The target is GcvH, a glycine cleavage system protein from Candidatus Legionella polyplacis.

Target sequence: MKKNYQLRFTDTHEWIETNNSKEIYKIGITNYAQKTLGDLIFINFSIKKYQTIKTKDIIAIIESIKAASDIYSPINGTVIEINKNVEHDPSIINHDPYDAGWLVKIKPTNINDIKNLLDQNQYEKLLNS

The starting binder is an antibody Fv: VH: EVQLLESGGDLIQPGGSLRLSCAASGVTLSKYSFSWVRQAPGKGLEWVSIIAGSGSTNYADSVKGRFTISRDNSKNTLYLQMHSLRAEDTAVYYCARFDILRGSAVWGKGTTVTVSS VL: DIVMTQSPSFLSASVGDRVTITCRASQGILKALAWYQQKPGKAPKLLIQAASSLHSGVPSRFSGSGSGTEFTLTISSLQPEDFATYYCQQSADLPFTFGQGTKVEIK

The predicted pose of the binder on its target:
Amino acid sequence: MKKNYQLRFTDTHEWIETNNSKEIYKIGITNYAQKTLGDLIFINFSIKKYQTIKTKDIIAIIESIKAASDIYSPINGTVIEINKNVEHDPSIINHDPYDAGWLVKIKPTNINDIKNLLDQNQYEKLLNS
Amino acid sequence: EVQLLESGGDLIQPGGSLRLSCAASGVTLSKYSFSWVRQAPGKGLEWVSIIAGSGSTNYADSVKGRFTISRDNSKNTLYLQMHSLRAEDTAVYYCARFDILRGSAVWGKGTTVTVSS
Amino acid sequence: DIVMTQSPSFLSASVGDRVTITCRASQGILKALAWYQQKPGKAPKLLIQAASSLHSGVPSRFSGSGSGTEFTLTISSLQPEDFATYYCQQSADLPFTFGQGTKVEIK
């Protein structure tokens, strides 16, 4: 993980990158999620650029050879960008889930909603329970 | 709510052919992976085949070359085409959706295939 | 193929007993394991996913643990409705494979 960012997590294995210098945050799936799914072969984004979305809306359906899974939005916000590189080559998510493997950039409706998400320690406890 | 309903099970002679159907509601078949799983009388569960949202397919060795999984997106219906049926193919056949990340699984009620002379 | 071995194949217990069923994978599967309950004439019902995550609507007396190759399903206080056969299933690799089943009978 980058030292200059703080990630927040969901109990459904999404991350959101917090960044004090910008209003636009990246969303992706965790290393645990990509390992659990296995080699990813397809991602179908359920959202469009500039669409307003709510917490737990499906933003994408991601597929490996053995399974497909819904990916949920961690927060309310407006979609700013969808990662075309990942859409073209989903294996980027397997190799670099926290950086190049970002899925969506979002402008949160209310930045305080990020406080409701898990920090790194809480997420690690979820994984080890 | 996702619901799956199998049909098409029948009594058939060895060497025969049969097509099973699984009608889905509350889910778009082309967006997810779906499987056929079978259970012989008094026996455990055996995975048979999967079709991914992309259309990619995979089969258990015991049915490879004899069974074909497919779907009709306009009817939101999954199929299992079975050929060269054998006595050991006698089972209740379930269609199922496994979501290994979200911790959910949806099973149909099953349809019974009996292969007997 | 990943072979799943359950133990015991059969057990008989009284209402209120603590019941433990084990499942061993022939190779590491991380936490890619589910537990199902199946009653006669019915489809399997998901109890536990990801080795330890309780499925919605499943009573809290059911719990799962384990990672890698060794997994357990525990029923902390057996109830009359828990008479069933229990299966583990790995989802780490194709073909998905199931344990042979554990039949639980209530005395």
């Amino acid at each position: 993980m980058k030292k200059n960012y703080q990630l927040r997590f969901t109990d459904t294995h999404e991350w959101i990158e917090t960044n004090n210098s910008k209003e636009i945050y990246k969303i992706g799936i965790t290393n645990y999620a990509q390992k659990t799914l296995g080699d990813l072969i397809f991602i179908n984004f359920s959202i469009k650029k500039y669409q307003t979305i709510k917490t737990k809306d499906i933003i994408a359906i991601i597929e490996s050879i053995k399974a497909a899974s819904d990916i949920y939005s961690p927060i309310n916000g407006t979609v700013i960008e969808i990662n075309k590189n990942v859409e073209h080559d989903p294996s980027i998510i397997n190799h670099d889930p926290y950086d190049a493997g970002w899925l969506v950039k979002i402008k949160p409706t209310n930045i305080n909603d990020i406080k409701n998400l898990l920090d790194q320690n809480q997420y690690e406890k979820l994984l080890n329970s | 709510e996702v619901q799956l309903l199998e049909s098409g099970g029948d009594l058939i002679q060895p060497g025969g052919s049969l097509r099973l159907s699984c009608a889905a509601s509350g889910v778009t078949l082309s967006k997810y992976s779906f499987s056929w799983v079978r259970q012989a009388p008094g026996k455990g569960l055996e995975w048979v085949s999967i079709i991914a949202g992309s259309g990619s397919t995979n089969y258990a060795d015991s049915v490879k070359g004899r069974f074909t999984i497919s779907r009709d997106n306009s009817k939101n219906t999954l199929y299992l085409q079975m050929h060269s049926l054998r006595a050991e193919d006698t089972a209740v056949y379930y269609c199922a959706r496994f979501d290994i990340l979200r911790g959910s699984a949806v099973w149909g009620k099953g349809t019974t295939v009996t292969v007997s002379s | 193929d990943i072979v799943m071995t359950q133990s015991p194949s059969f057990l008989s217990a009284s209402v209120g007993d603590r019941v433990t069923i084990t499942c061993r994978a022939s190779q590491g599967i991380l936490k890619a394991l589910a537990w199902y309950q199946q009653k006669p004439g019915k489809a399997p019902k998901l109890l536990i996913q990801a080795a330890s995550s309780l499925h919605s609507g499943v009573p809290s007396r059911f719990s799962g643990s384990g990672s890698g190759t060794e997994f357990t399903l525990t029923i902390s206080s057996l109830q009359p409705e828990d008479f069933a056969t229990y299966y583990c299933q790995q989802s780490a690799d194709l073909p998905f494979t199931f344990g042979q089943g554990t039949k639980v009978e209530i005395k």

The site combines a loop bearing Lys66, strand residues including Ile61, Glu63 and Ala67 to Tyr72, a helical patch around Thr36 and Leu37, and the edges at Thr12 and Ser129. Numbering is sequential along each chain; binder residues are marked VH or VL, and unmarked residues are the target's. All complexes here are models, and the binding outcomes are predictions drawn from them, not measurements. Each mutant is compared with the working design, the best so far.

## Mutant 1

Problem: The VH Gly53 backbone hydrogen-bonds to Glu63, and VL Phe96 rests against Lys66. What does VH G53H + VL F96D do?

Solution: Predicted affinity falls, and no reliable pose emerges. Histidine may crowd Glu63, or losing the phenyl ring may matter.

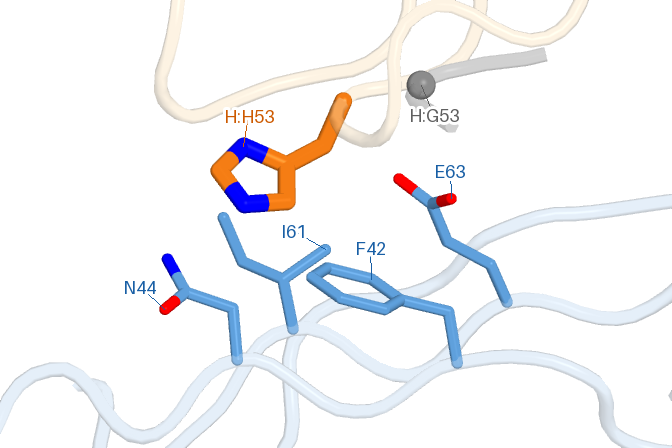
VH G53H near Ile61 and Glu63, with the old side chain gray, the new one orange and target residues blue. The close-ups each come from a single predicted structure, whose polar contacts are dashed; the discussion ignores those that don't recur across predictions.

## Mutant 2

Problem: VH Ser33 sits against Ala67. How does VH S33L fare?

Solution: Predicted affinity is lower. The placement is uncertain, but leucine is probably too bulky here.

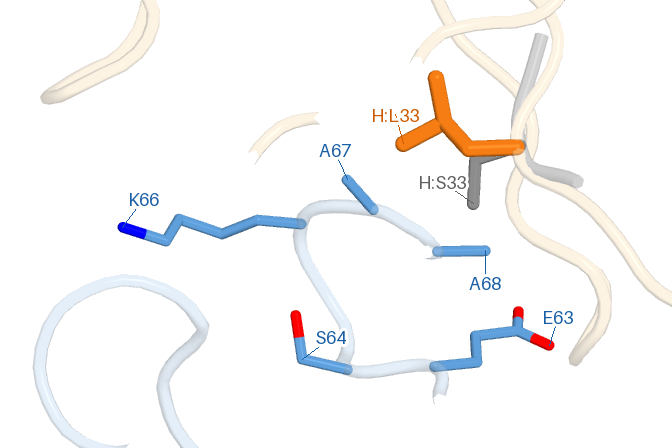
VH S33L beside Lys66, Ala67 and Ala68.

## Mutant 3

Problem: What happens with VL F96D alone, which replaces the ring touching Lys66?

Solution: Predicted affinity falls, without a dependable pose. Although aspartate could pair with lysine's charge, this position seems to prefer nonpolar contact with its hydrocarbon stem.

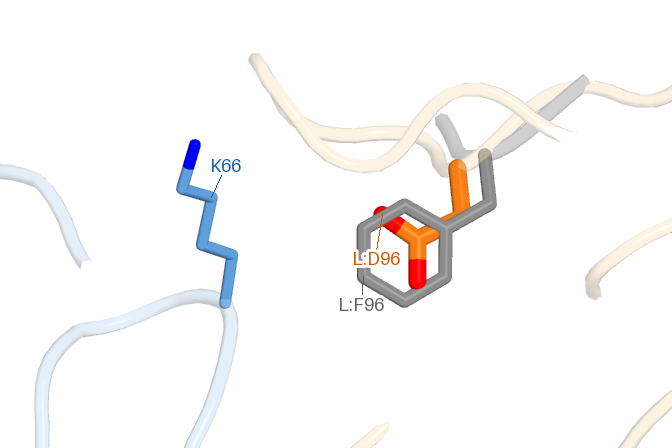
VL F96D beside Lys66.

## Mutant 4

Problem: VH Tyr32 touches Ile61 and hydrogen-bonds to Asp70, while VH Gly53 bonds to Glu63. What follows from VH Y32Q + VH G53Q?

Solution: Lower predicted affinity follows, with the pose unresolved. Glutamine may replace the ring poorly or crowd glycine's space.

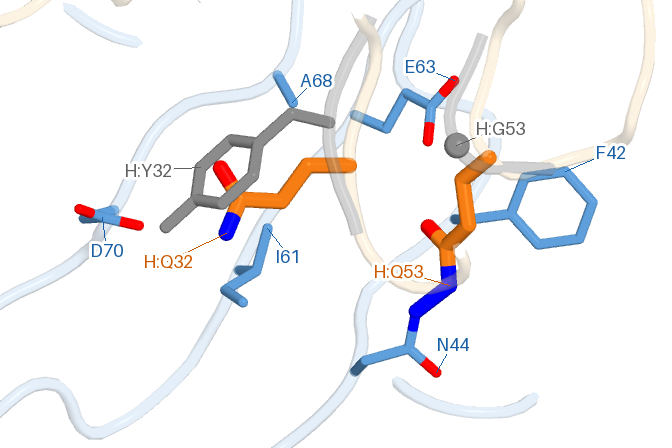
VH Y32Q + VH G53Q among Ile61, Glu63 and Asp70.

## Mutant 5

Problem: VH Leu101 nestles among His13, Ala33, Thr36, Leu37 and Ser69, and VH Tyr32 spans Ile61 and Asp70. How does VH Y32I + VH L101D compare?

Solution: Predicted affinity is lower, and the model cannot place the binder confidently. Isoleucine cannot hydrogen-bond to Asp70, and burying aspartate is probably costly.

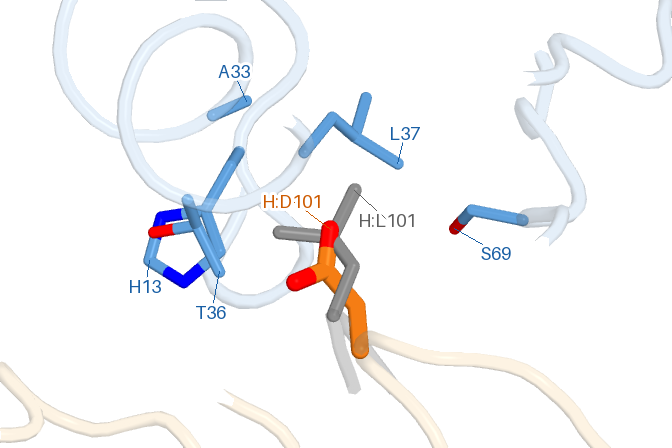
VH L101D among His13, Ala33, Thr36, Leu37 and Ser69.

## Mutant 6

Problem: VL Lys31 hydrogen-bonds to the Ser129 backbone, and VL Leu94 touches Lys66. What about VL K31A + VL L94I?

Solution: Predicted affinity falls, leaving no trustworthy pose. Losing the hydrogen-bond donor or reshaping the contact with Lys66 could be responsible.

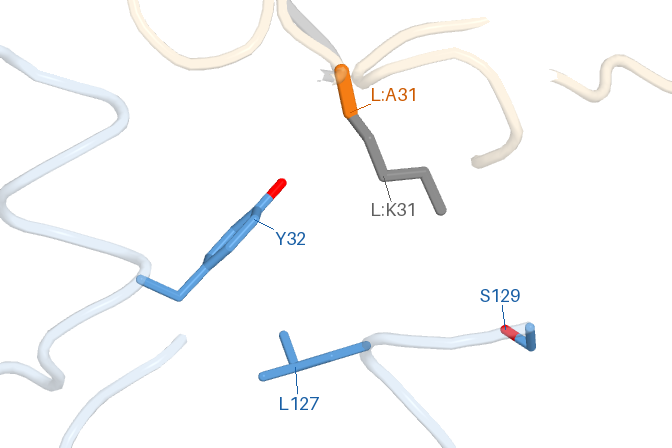
VL K31A, overlaid on the earlier pose, near Tyr32, Leu127 and Ser129.

## Mutant 7

Problem: VL K31R also replaces the lysine bonded to Ser129. What results?

Solution: Predicted affinity is about the same, so the working design stays. Arginine keeps that bond, touches the target's Tyr32 and Leu127, and bonds to that tyrosine through its backbone. Either long, basic donor seems adequate.

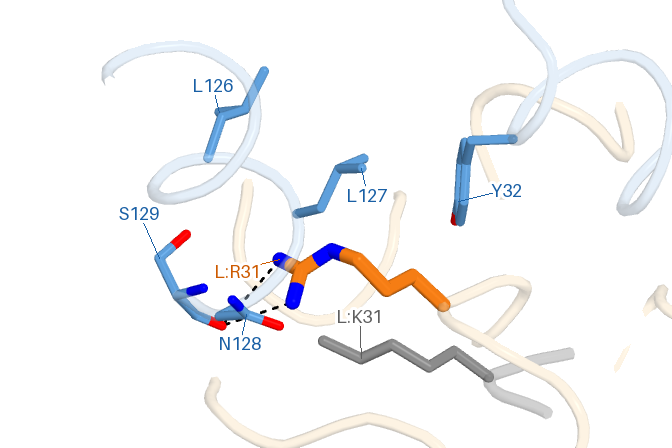
VL K31R near Tyr32, Leu127 and Ser129.

## Mutant 8

Problem: VH Ile100 contacts Thr36, Leu37, Lys66 and Ala67; VH Arg102 lies against Thr12 and Tyr72. What does VH I100P + VH R102H do?

Solution: Predicted affinity rises sharply, making this the working design. Proline touches only Ala67, while histidine touches Thr12 and hydrogen-bonds to its backbone. A stiffer loop or the new bond may explain the gain, but neither mutation is tested alone.

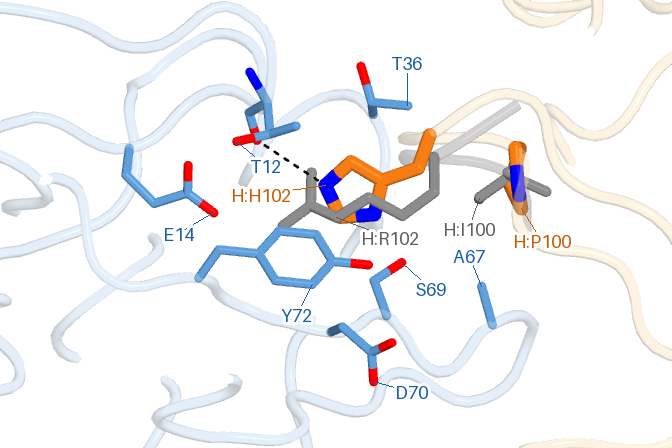
VH I100P + VH R102H near Thr12, Ala67 and Tyr72.

## Mutant 9

Problem: VH Leu101 now also reaches the target's Tyr32, and VL Lys31 still bonds to Ser129. How does VH L101T + VL K31L fare?

Solution: Predicted affinity is far lower, with no credible pose. Threonine probably underfills leucine's pocket, and the new VL leucine has no side-chain donor.

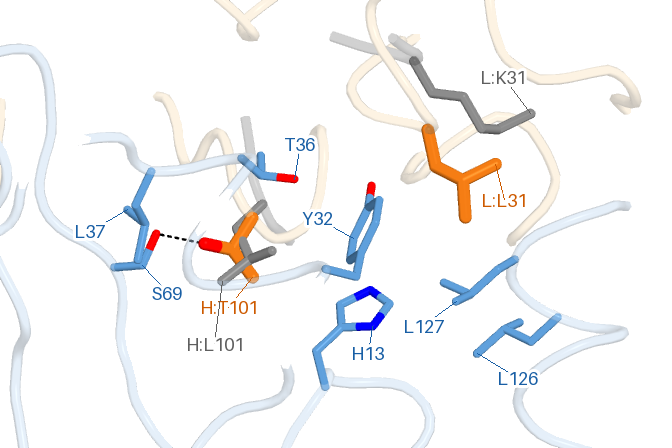
VH L101T + VL K31L near His13, Tyr32, Leu37 and Leu127.

## Mutant 10

Problem: VH Pro100 touches Ala67, and VL Leu94 meets Ile65 and Lys66. What follows from VH P100Y + VL L94I?

Solution: Predicted affinity falls. The new tyrosine keeps Ala67 and forms a backbone-to-backbone bond with Ala68, but isoleucine makes no lasting contact. The binder shifts: VH Lys31 trades Ile61 for Asn44, VH Ser33 leaves Ala67, and VH Tyr32 loses its Asp70 bond. VH Asp99 bonds to Asp70's backbone but nears its negative charge. These disruptions plausibly outweigh the new bonds.

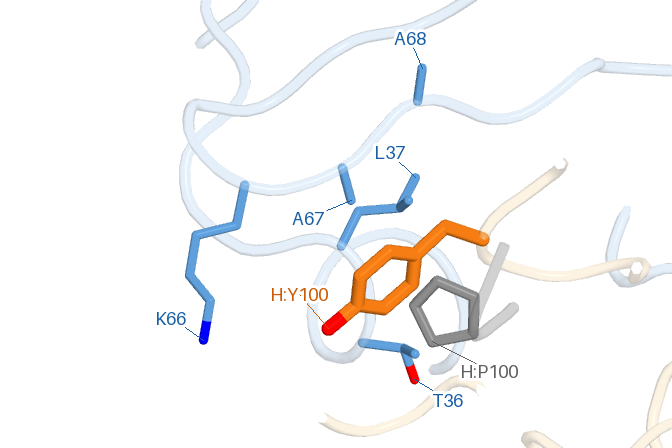
VH P100Y near Lys66, Ala67 and Ala68.

## Mutant 11

Problem: VH Ser33 touches Ala67 and now bonds to the Ala68 backbone, while VH Leu101 fills its pocket by Leu37. What about VH S33M + VH L101S?

Solution: Predicted affinity falls steeply, and the pose is in doubt. Methionine may overfill a tight spot, while serine likely leaves a cavity.

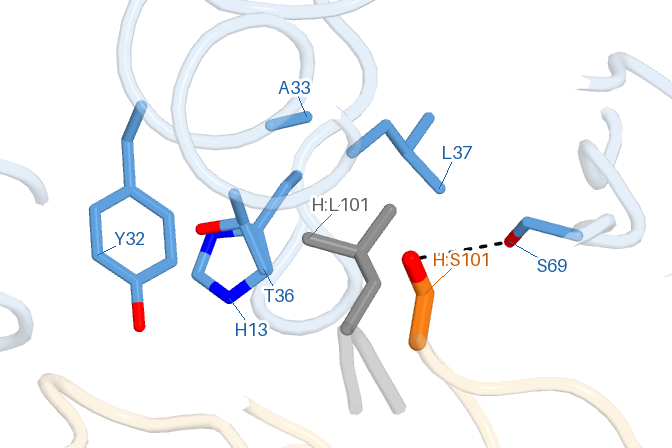
VH L101S among His13, Thr36, Leu37 and Ser69.

## Mutant 12

Problem: VH Asp99 hydrogen-bonds to Ser69, and VL Leu94 contacts Ile65 and Lys66. What does VH D99R + VL L94A do?

Solution: Predicted affinity is much lower, with no settled pose. Despite nearby Asp70, arginine may fit poorly where a short acceptor sits; alanine also offers less nonpolar surface.

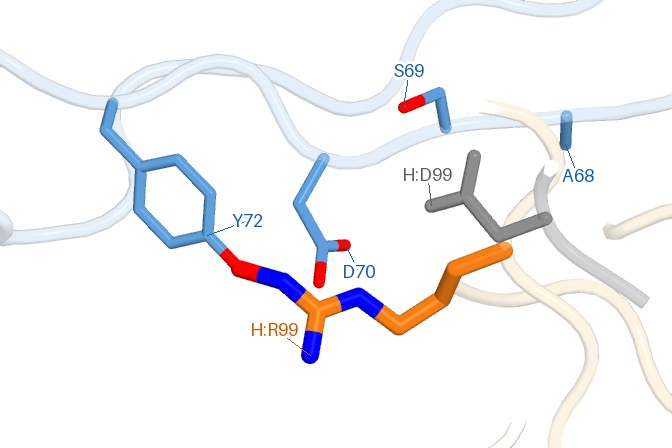
VH D99R near Ser69, Asp70 and Tyr72.

## Mutant 13

Problem: VH Ser56 only grazes Ile41. How does VH S56A compare?

Solution: Predicted affinity rises, and the mutation joins the working design. Alanine has no persistent target contact, so contacts do not explain the gain.

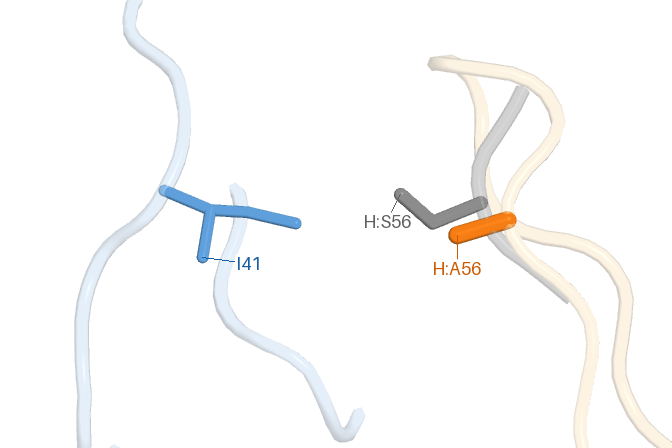
VH S56A near Ile41.

## Mutant 14

Problem: VL Ser53 has no regular target contact, and VL Ser91 just brushes Lys66. What results from VL S53T + VL S91W?

Solution: Predicted affinity is far higher, and both mutations are kept. Threonine stays out of steady contact, while tryptophan's backbone hydrogen-bonds to Lys66. VH His102 gains a bond to Asp70's backbone and VL Ser52 to Ser129's, while VL Leu30 leaves the target's Tyr32. The benefit may be indirect, through loop positioning, and cannot be assigned to either mutation.

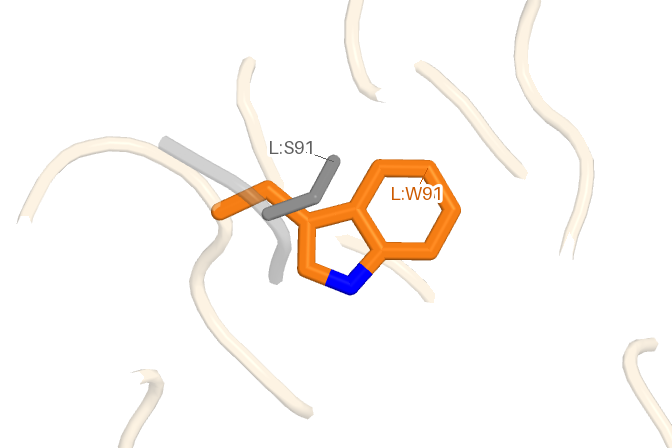
VL S91W, with no target residue close enough to draw.

## What the target wants

The best design is mutant 14, carrying VH S56A + VH I100P + VH R102H + VL S53T + VL S91W. Its modeled interface is confident, and its predicted affinity is far higher than at the start.

Final sequence: VH: EVQLLESGGDLIQPGGSLRLSCAASGVTLSKYSFSWVRQAPGKGLEWVSIIAGSGATNYADSVKGRFTISRDNSKNTLYLQMHSLRAEDTAVYYCARFDPLHGSAVWGKGTTVTVSS VL: DIVMTQSPSFLSASVGDRVTITCRASQGILKALAWYQQKPGKAPKLLIQAASTLHSGVPSRFSGSGSGTEFTLTISSLQPEDFATYYCQQWADLPFTFGQGTKVEIK

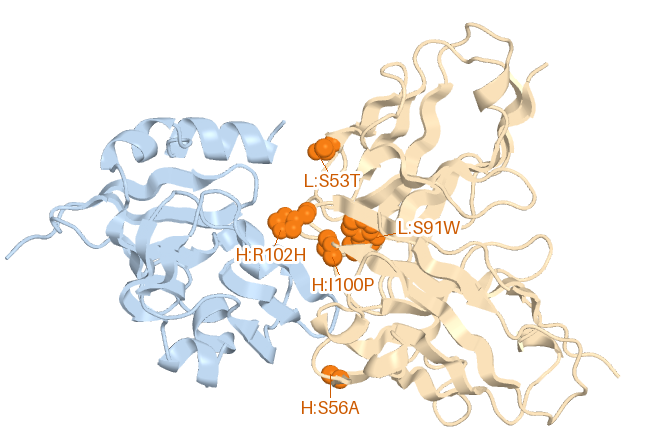
The final complex, target pale blue and binder pale orange, with side chains that differ from the start as orange spheres.

The predictions favor surrounding Lys66 with nonpolar side chains (VH Ile50, VL Leu94 and VL Phe96) and backbone hydrogen bonds from VL positions 91 and 92. They favor hydrophobic VH Leu101 by Leu37, aromatic VH Tyr32 across Ile61 and Asp70, and small residues at VH 33 by Ala67 and VH 52 to 54 by Glu63. Polar anchors include VH Asp99 at Ser69 and lysine or arginine at VL 31 for Ser129. VH Pro100 with VH His102, and VL Thr53 with VL Trp91, are favored as pairs, alongside VH Ala56.

The clearest things to avoid are leucine's bulk at VH 33 and aspartate at VL 96, each tested alone. Small or polar replacements for VH Leu101, larger residues at VH 53, and replacing VH Tyr32, VH Asp99 or VL Leu94 also look unfavorable, as does a nonpolar VL 31, though that evidence comes only from paired mutations.